The target was a HEAT repeat domain-containing protein.

Target sequence: MPTKDKPRDPVDQMLKSKNILERMDAVDILQRRGDKEKILELIYSESWHLRQKAQEALISFGESIIEMVRPLLNEKFWYVRSAAINILGELGDTESFSKIKTFLKEKNETVRNSAALTLIKLLKKDDKLKEQLDKDERILIENILKNLKEFELLEVLRTE

Starting minibinder sequence: MELSRAERIRALVERYERTRDARARLAILEELYAIPGPDDEKTPEEEQAIASLEGQLIEARRRQ

Folding the sequences together gives this model.
Amino acid sequence: MPTKDKPRDPVDQMLKSKNILERMDAVDILQRRGDKEKILELIYSESWHLRQKAQEALISFGESIIEMVRPLLNEKFWYVRSAAINILGELGDTESFSKIKTFLKEKNETVRNSAALTLIKLLKKDDKLKEQLDKDERILIENILKNLKEFELLEVLRTE
Amino acid sequence: MELSRAERIRALVERYERTRDARARLAILEELYAIPGPDDEKTPEEEQAIASLEGQLIEARRRQ
Repeated sequence: MPTKDKPRDPVDQMLKSKNILERMDAVDILQRRGDKEKILELIYSESWHLRQKAQEALISFGESIIEMVRPLLNEKFWYVRSAAINILGELGDTESFSKIKTFLKEKNETVRNSAALTLIKLLKKDDKLKEQLDKDERILIENILKNLKEFELLEVLRTE
Repeated sequence: MELSRAERIRALVERYERTRDARARLAILEELYAIPGPDDEKTPEEEQAIASLEGQLIEARRRQ
């Protein structure tokens, strides 16, 4: 006799597994299905590895994910803000340039580093964005890049 | 006598390093995730330490 219960999505149980490899396999399934919303939820995971895998999966969706990611820039968790900055940088979201500049003064070092690296990516896409940087912001980015030993990226800030 | 947040994290990391049983290591990792307070209170250094231990568990399970 067939049950009348709606079938559970097996992915939901995989995401709750105590086996981290099974949770990571769930992300692969979600990515293949295009389940943007469930993957976005994983940006809030306490697991660094799940957050990284979710971030990579979101980037793979291309520009279609940008509008869903932009609100994460306002989240209270620094690692969620950092992930959002990185995703938007990889996707070339130049509309977020002004907001991402504000993270150059963040208390959290990882957020500051993500902001500087992402602003460089956006400047490579649209050189006119240099006009939006004031002198203090240029110095902040330069100092972060030097601390990260990203000396080649300093060329992006050079005025012509 | 109550340990500070940082002392609790350090003690759990040390216990993890002394523990060989994979199930026991998973339980310690779960305790590290559950330390009270908003997640924004974990520093990048604490986050990296926890991520390193998580990575060790992932590698061990892949060899099974």

All structures and outcomes described here were computed predictions, not measurements.

The first trial put glutamate in place of Leu26, in the binder's second helix, and lysine in place of Asp40, in the following loop. Leu26 had no steady contact with the target, and Asp40 only grazed target Phe77. In silico, the pair raised affinity, and this variant became the baseline. Glu26 lightly touched target Lys18 and Asn19, while Lys40 still only grazed Phe77. An acidic side chain near Lys18 may have helped, but such faint contacts did not clearly explain the gain.

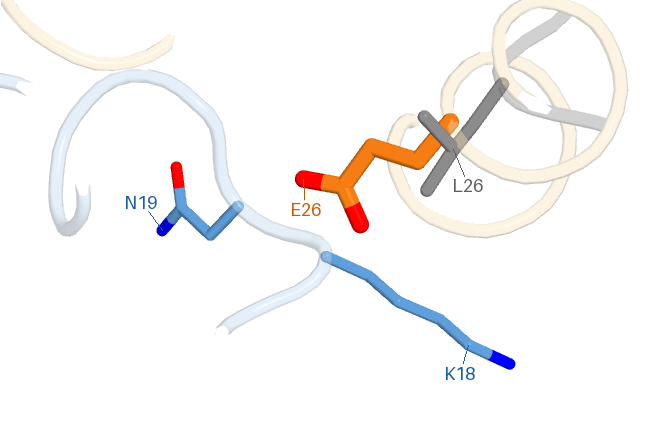
Glutamate (orange) in place of Leu26 (gray), with target Lys18 and Asn19 (blue). Throughout, dashed lines are the polar contacts of just the one model drawn; a bond that most other predictions lack is treated as absent in the text.

The second trial placed glutamine at Glu54 and lysine at Arg62, both in the binder's third helix. Glu54 had hydrogen-bonded to target Ser47 and His49, including the His49 backbone, and Arg62 had rested against target Leu21. Once these changes were introduced, the predicted interaction weakened sharply, and no reliable bound arrangement emerged. Glutamine keeps the length of glutamate but loses its charge and exchanges an acceptor oxygen for a donor group. This may have upset the hydrogen bonds, although the lysine could also have contributed.

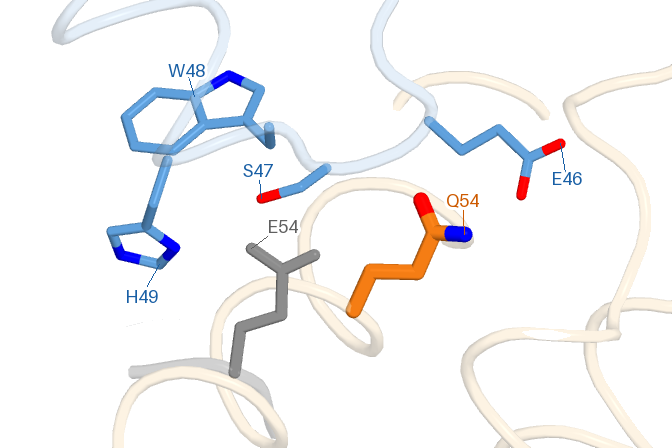
Glutamine in place of Glu54, laid onto the baseline pose beside target Glu46, Ser47, Trp48 and His49.

The third trial combined isoleucine in place of Lys42 with leucine in place of Ala51. Lys42, in the loop, had hydrogen-bonded through its backbone to target Trp78, and Ala51, in the third helix, had lain against target Trp48. The complex was predicted to be far looser than with the baseline, and the binder could not be placed with confidence. Leucine may have been too bulky where the helix approached Trp48, or the branched isoleucine may have strained the loop.

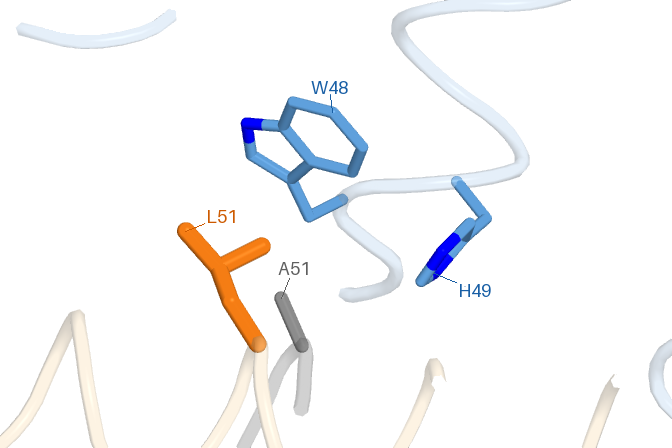
Leucine in place of Ala51, laid onto the baseline pose beside target Trp48 and His49.

The fourth trial used methionine in place of Glu41 and arginine in place of Glu54. From the loop, Glu41 had packed against target Phe77 and Trp78 and hydrogen-bonded to the Trp78 backbone, while Glu54 had engaged target Ser47 and His49. The computed consequence was greatly weakened binding, with no dependable pose. Both changes removed a hydrogen-bonding carboxylate, so either could have been responsible.

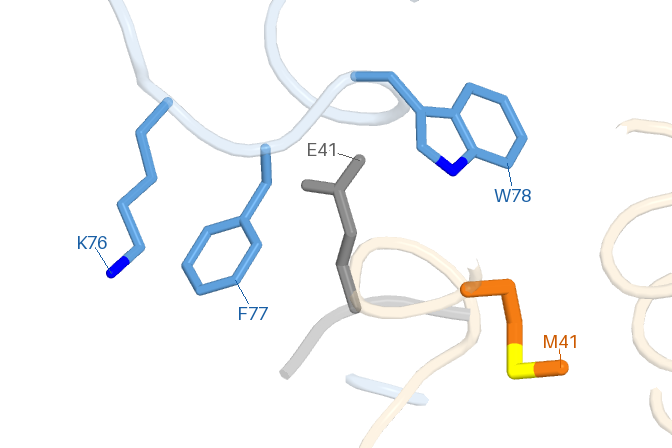
Methionine in place of Glu41, laid onto the baseline pose beside target Lys76, Phe77 and Trp78.

In the fifth trial, the binder was changed only by aspartate in place of Glu54, the partner of target Ser47 and His49. What followed for predicted binding was severe impairment, and the binder's position became uncertain. Aspartate retains the charge but is one methylene shorter. Negative charge alone therefore seemed insufficient, and the carboxylate probably needed the full reach of glutamate to meet its partners.

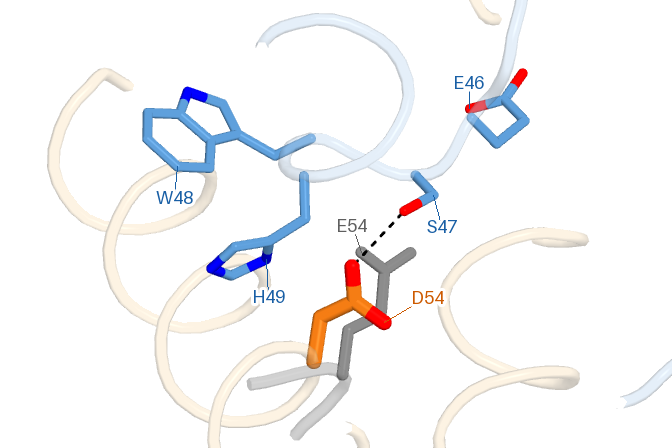
Aspartate in place of Glu54, with target Glu46, Ser47, Trp48 and His49.

The sixth trial put glutamine in place of Tyr33 and tyrosine in place of Thr43. Tyr33, in the second helix, had leaned on target Glu46 and Ser47, whereas Thr43, in the loop, had scarcely reached target Trp78. In silico, these changes lowered affinity substantially and left no trustworthy pose. Glutamine may have been a poor substitute for the broad packing surface of an aromatic ring, though added bulk in the loop was another possible cause.

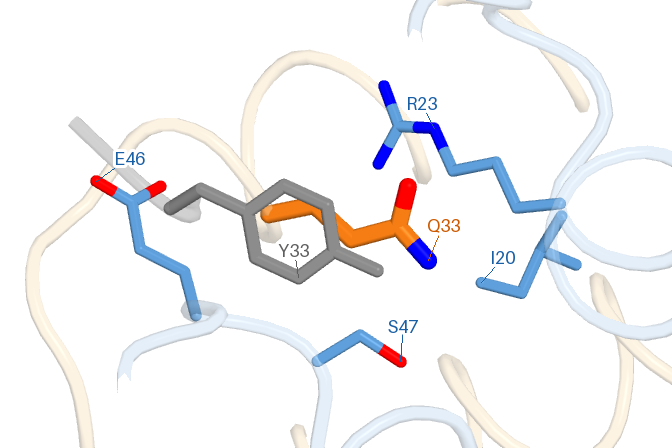
Glutamine in place of Tyr33, laid onto the baseline pose beside target Ile20, Arg23, Glu46 and Ser47.

The seventh trial made a single change, leucine in place of Glu54, opposite target Ser47 and His49. Once leucine was introduced, the modelled interaction weakened greatly, and the binder found no well-defined position. A hydrocarbon side chain cannot accept hydrogen bonds, and the result suggested that nonpolar packing could not replace them at this site.

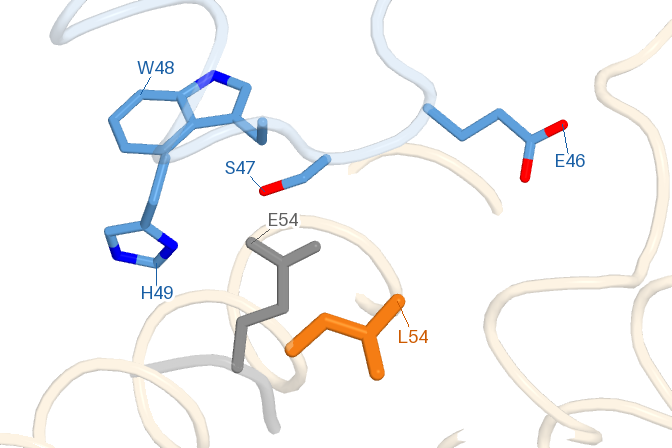
Leucine in place of Glu54, laid onto the baseline pose beside target Glu46, Ser47, Trp48 and His49.

The eighth trial introduced isoleucine in place of Pro44, which had sat against target Trp78 at the start of the third helix. The complex was predicted to be tighter than with the baseline, and the change was carried forward. Ile44 kept the Trp78 contact and also reached target Asn108. Elsewhere, binder Glu47 gained packing against target Trp48, while binder Lys42 came near the like-charged target Arg51. The gain belonged to this change alone, and plausibly arose because isoleucine covered more surface or because removing the rigid proline let the helix settle differently.

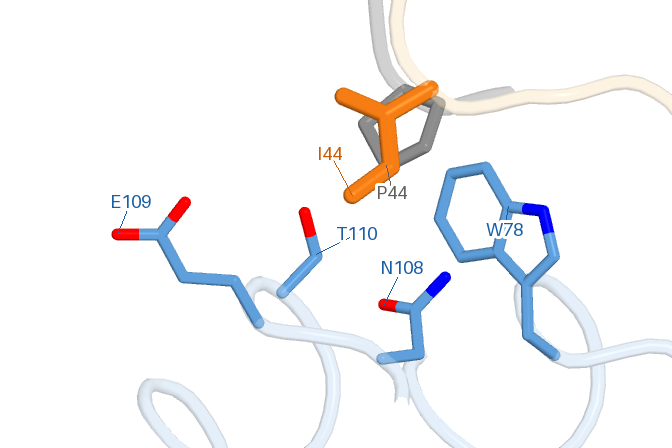
Isoleucine in place of Pro44, with target Trp78, Asn108, Glu109 and Thr110.

The ninth trial put leucine in place of both Lys42 and Arg61. Besides its backbone bond to target Trp78, Lys42 had formed a salt bridge with target Glu46 and hydrogen-bonded to that residue's backbone, while lying close to target Arg51. Arg61, near the end of the third helix, had touched target Asn19 and Leu21. The predicted consequence was strengthened binding, and both leucines entered the baseline.

Leu42 preserved the backbone bond and packed against target Tyr79, and Leu61 stayed on Leu21, although binder Ile44 lost its packing with Trp78. Relief of repulsion near Arg51, together with a better match to hydrophobic neighbours, may have outweighed the lost salt bridge. Neither leucine could be credited separately.

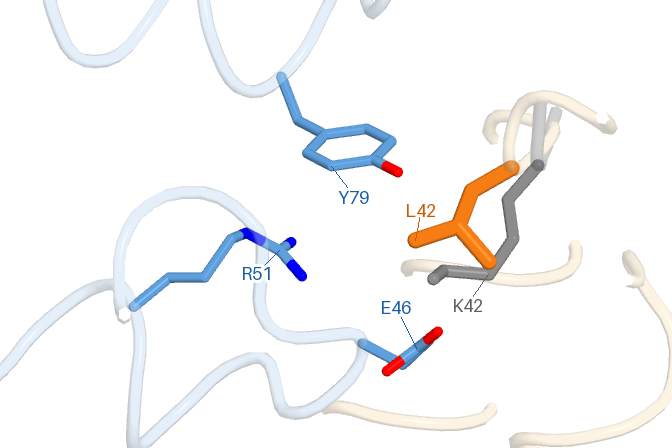
Leucine in place of Lys42, with target Glu46, Arg51 and Tyr79.

In the tenth trial, the third helix was changed by valine in place of Ile50 and phenylalanine in place of Leu61. Ile50 had only brushed target Glu46, Ser47 and Trp48, and Leu61 had packed against target Leu21. A large impairment of predicted binding followed, without a credible pose. Position 61 had accommodated flexible arginine as well as leucine, so a rigid ring may have fitted poorly, but shortening Ile50 could also have disturbed local packing.

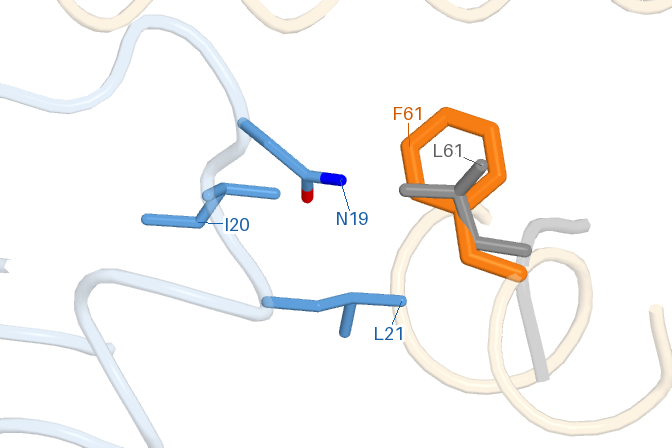
Phenylalanine in place of Leu61, with target Asn19, Ile20 and Leu21.

The eleventh trial put phenylalanine in place of Ile50, at the fringe of target residues 46 to 48, and serine in place of Arg62, which had lain against target Leu21. In silico, the pair lowered affinity markedly. Phe50 packed against target Trp48, and Ser62 still met Leu21. Binder Leu29, Pro38 and Asp39 gained contacts with target Ile20, Tyr79 and Phe77, respectively. However, binder Glu26 lost its packing with target Lys18, and binder Leu42 lost its hold on target Trp78 and Tyr79. The larger ring may have shifted the binder, creating new contacts at the expense of more useful ones, although a role for the serine was not excluded.

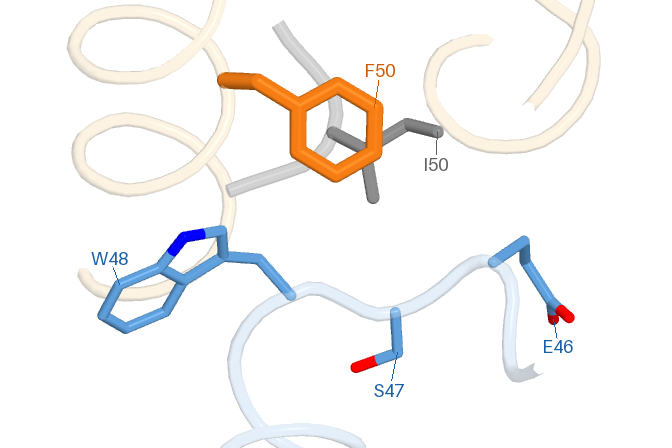
Phenylalanine in place of Ile50, with target Glu46, Ser47 and Trp48.

The twelfth trial used aspartate in place of both Ala27 and Glu47. Ala27, in the second helix, had made no lasting target contact. Glu47, in the third, had formed a salt bridge with target Arg51 and packed against target Trp48 and Trp78. Once the aspartates were introduced, the predicted interaction strengthened, and both were retained.

Asp27 formed a new salt bridge with target Lys18. Asp47 kept the Arg51 bridge and the Trp78 contact but no longer packed against Trp48, and binder Ile44 returned to Trp78. The added charge pair offered a likely explanation, though the shorter side chain at position 47 may also have improved the fit.

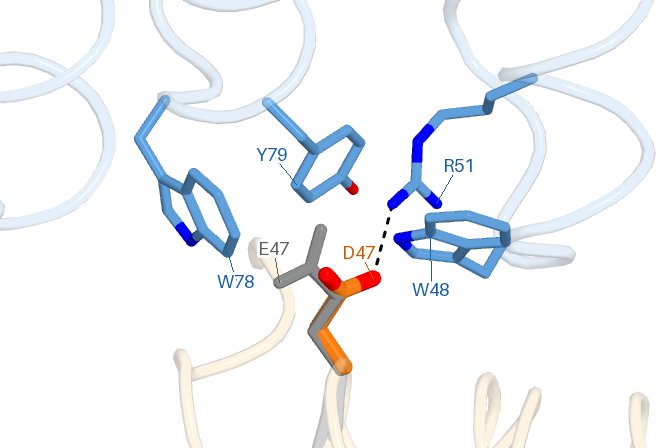
Aspartate in place of Glu47, with target Trp48, Arg51, Trp78 and Tyr79.

The thirteenth trial combined glutamine in place of Glu30 with leucine in place of Glu54. Glu30, in the second helix, had touched target Lys18 and formed a salt bridge with target Arg23. Glu54 had hydrogen-bonded to target Ser47 and His49, and by now to the Trp48 backbone as well. The complex was predicted to be much looser than with the baseline, and its arrangement was unresolved. Leucine at position 54 had already been damaging alone, so any further cost of losing the Arg23 bridge could not be judged.

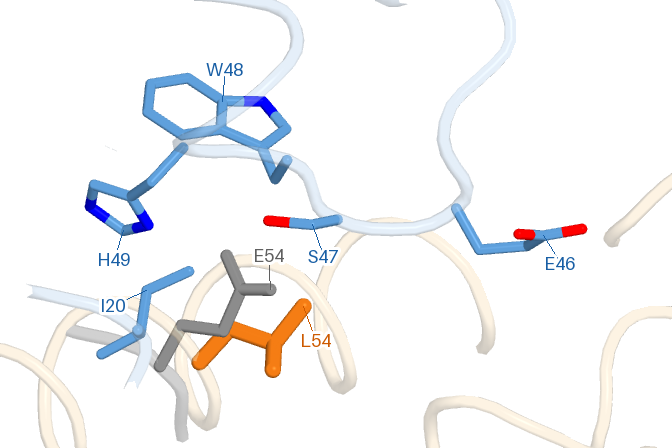
Leucine in place of Glu54, laid onto the baseline pose beside target Ile20, Ser47, Trp48 and His49.

The fourteenth trial put proline in place of Glu41 and glutamine in place of Leu42. Glu41 had packed against target Phe77 and Trp78, Leu42 against target Glu46 and Tyr79, and each had hydrogen-bonded with Trp78. The modelled consequence was much weaker binding. Pro41 lay against Tyr79 and made none of the glutamate's contacts, while Gln42 kept only the backbone bond. Binder Ile44 and Glu54 gained contacts with target Glu109 and Ile20, respectively, but these apparently did not compensate for the loop's reduced grip on the aromatic patch.

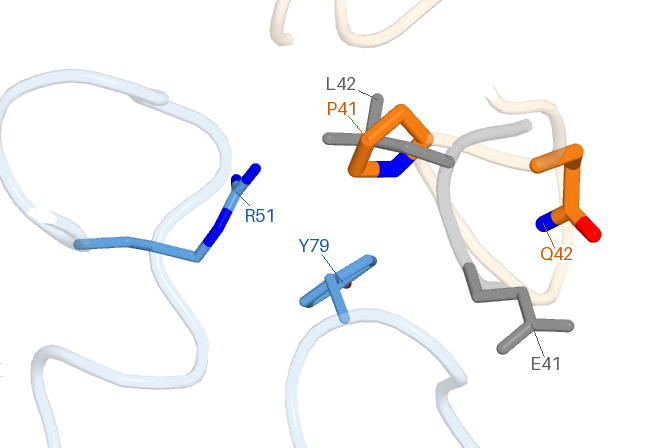
Proline in place of Glu41 and glutamine in place of Leu42, with the previous binder laid onto the new pose beside target Arg51 and Tyr79.

In the fifteenth trial, the binder was changed by aspartate in place of Ile58 and isoleucine in place of Leu61. Ile58, in the third helix, had nestled among target Ile20, Leu21, Met24 and His49, and Leu61 had also met Leu21. What followed was a steep loss of predicted binding, with no reliable placement. Burying a carboxylate against a largely nonpolar surface is costly and seemed the likelier cause, although the altered branching at position 61 was not tested alone.

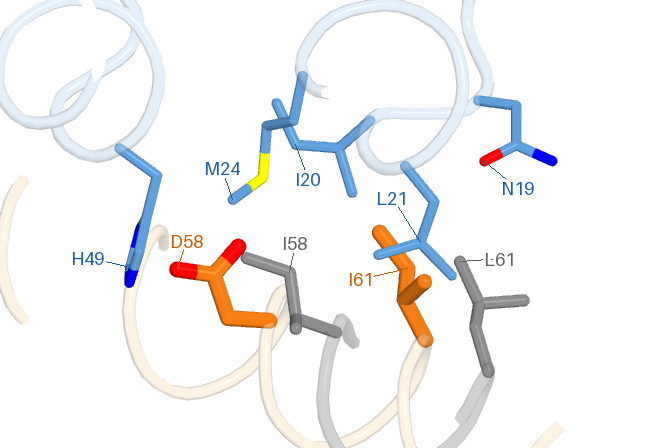
Aspartate in place of Ile58 and isoleucine in place of Leu61, laid onto the baseline pose beside target Ile20, Leu21, Met24 and His49.

The sixteenth trial paired serine in place of Thr43, which had only skimmed target Trp78, with arginine in place of Glu54, the hydrogen-bonding partner of target Ser47, Trp48 and His49. In silico, these changes greatly lowered affinity and gave no convincing pose. Arginine is longer than glutamate, opposite in charge and a hydrogen-bond donor, so it was the more probable cause, consistent with every other replacement of Glu54.

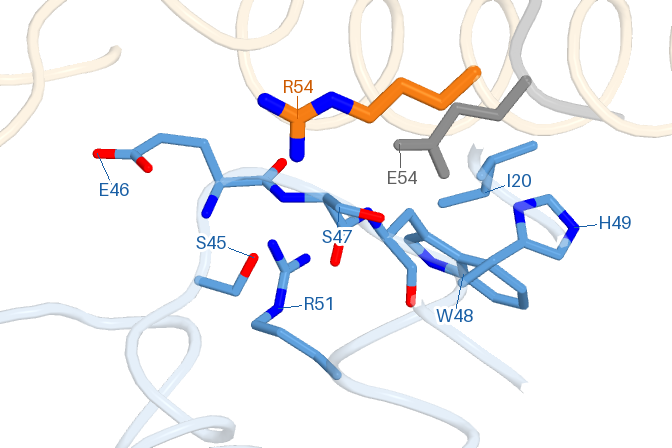
Arginine in place of Glu54, laid onto the baseline pose beside target Ser47, Trp48, His49 and Arg51.

The best design was that of the twelfth trial, which had a confidently modelled interface and was predicted to bind far better than the starting binder. It carried Glu26, Asp27, Lys40, Leu42, Ile44, Asp47 and Leu61 from the retained changes.

Final sequence: MELSRAERIRALVERYERTRDARAREDILEELYAIPGPDKELTIEEDQAIASLEGQLIEALRRQ

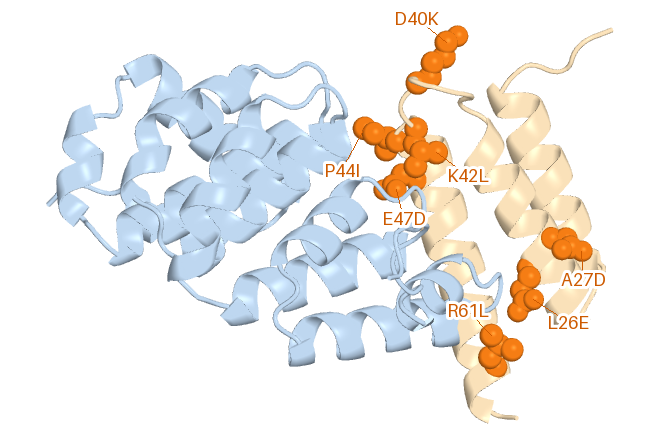
The final complex, with the target in pale blue, the binder in pale orange and the side chains that differ from the start as orange spheres.

Taken together, the predictions most clearly favored glutamate at binder position 54, where it hydrogen-bonded with target Ser47, Trp48 and His49, and where even aspartate could not substitute. They also favored acidic residues opposite the target's basic ones, with binder Glu26 and Asp27 facing Lys18, Glu30 facing Arg23 and Asp47 facing Arg51. Aliphatic side chains at binder positions 58 and 61 suited the hydrophobic patch around target Leu21. The target's aromatic stretch of Phe77, Trp78 and Tyr79 was best met by binder Glu41, Leu42 and Ile44, combining packing with hydrogen bonds to Trp78.

The predictions argued against replacing Glu54 and, less directly, against a positive charge near target Arg51. On the evidence of paired changes only, they also disfavored added bulk at binder positions 50, 51 and 61, a charge at position 58, loss of the Tyr33 ring from target Glu46 and Ser47, and loop changes that gave up the contacts of Glu41 and Leu42.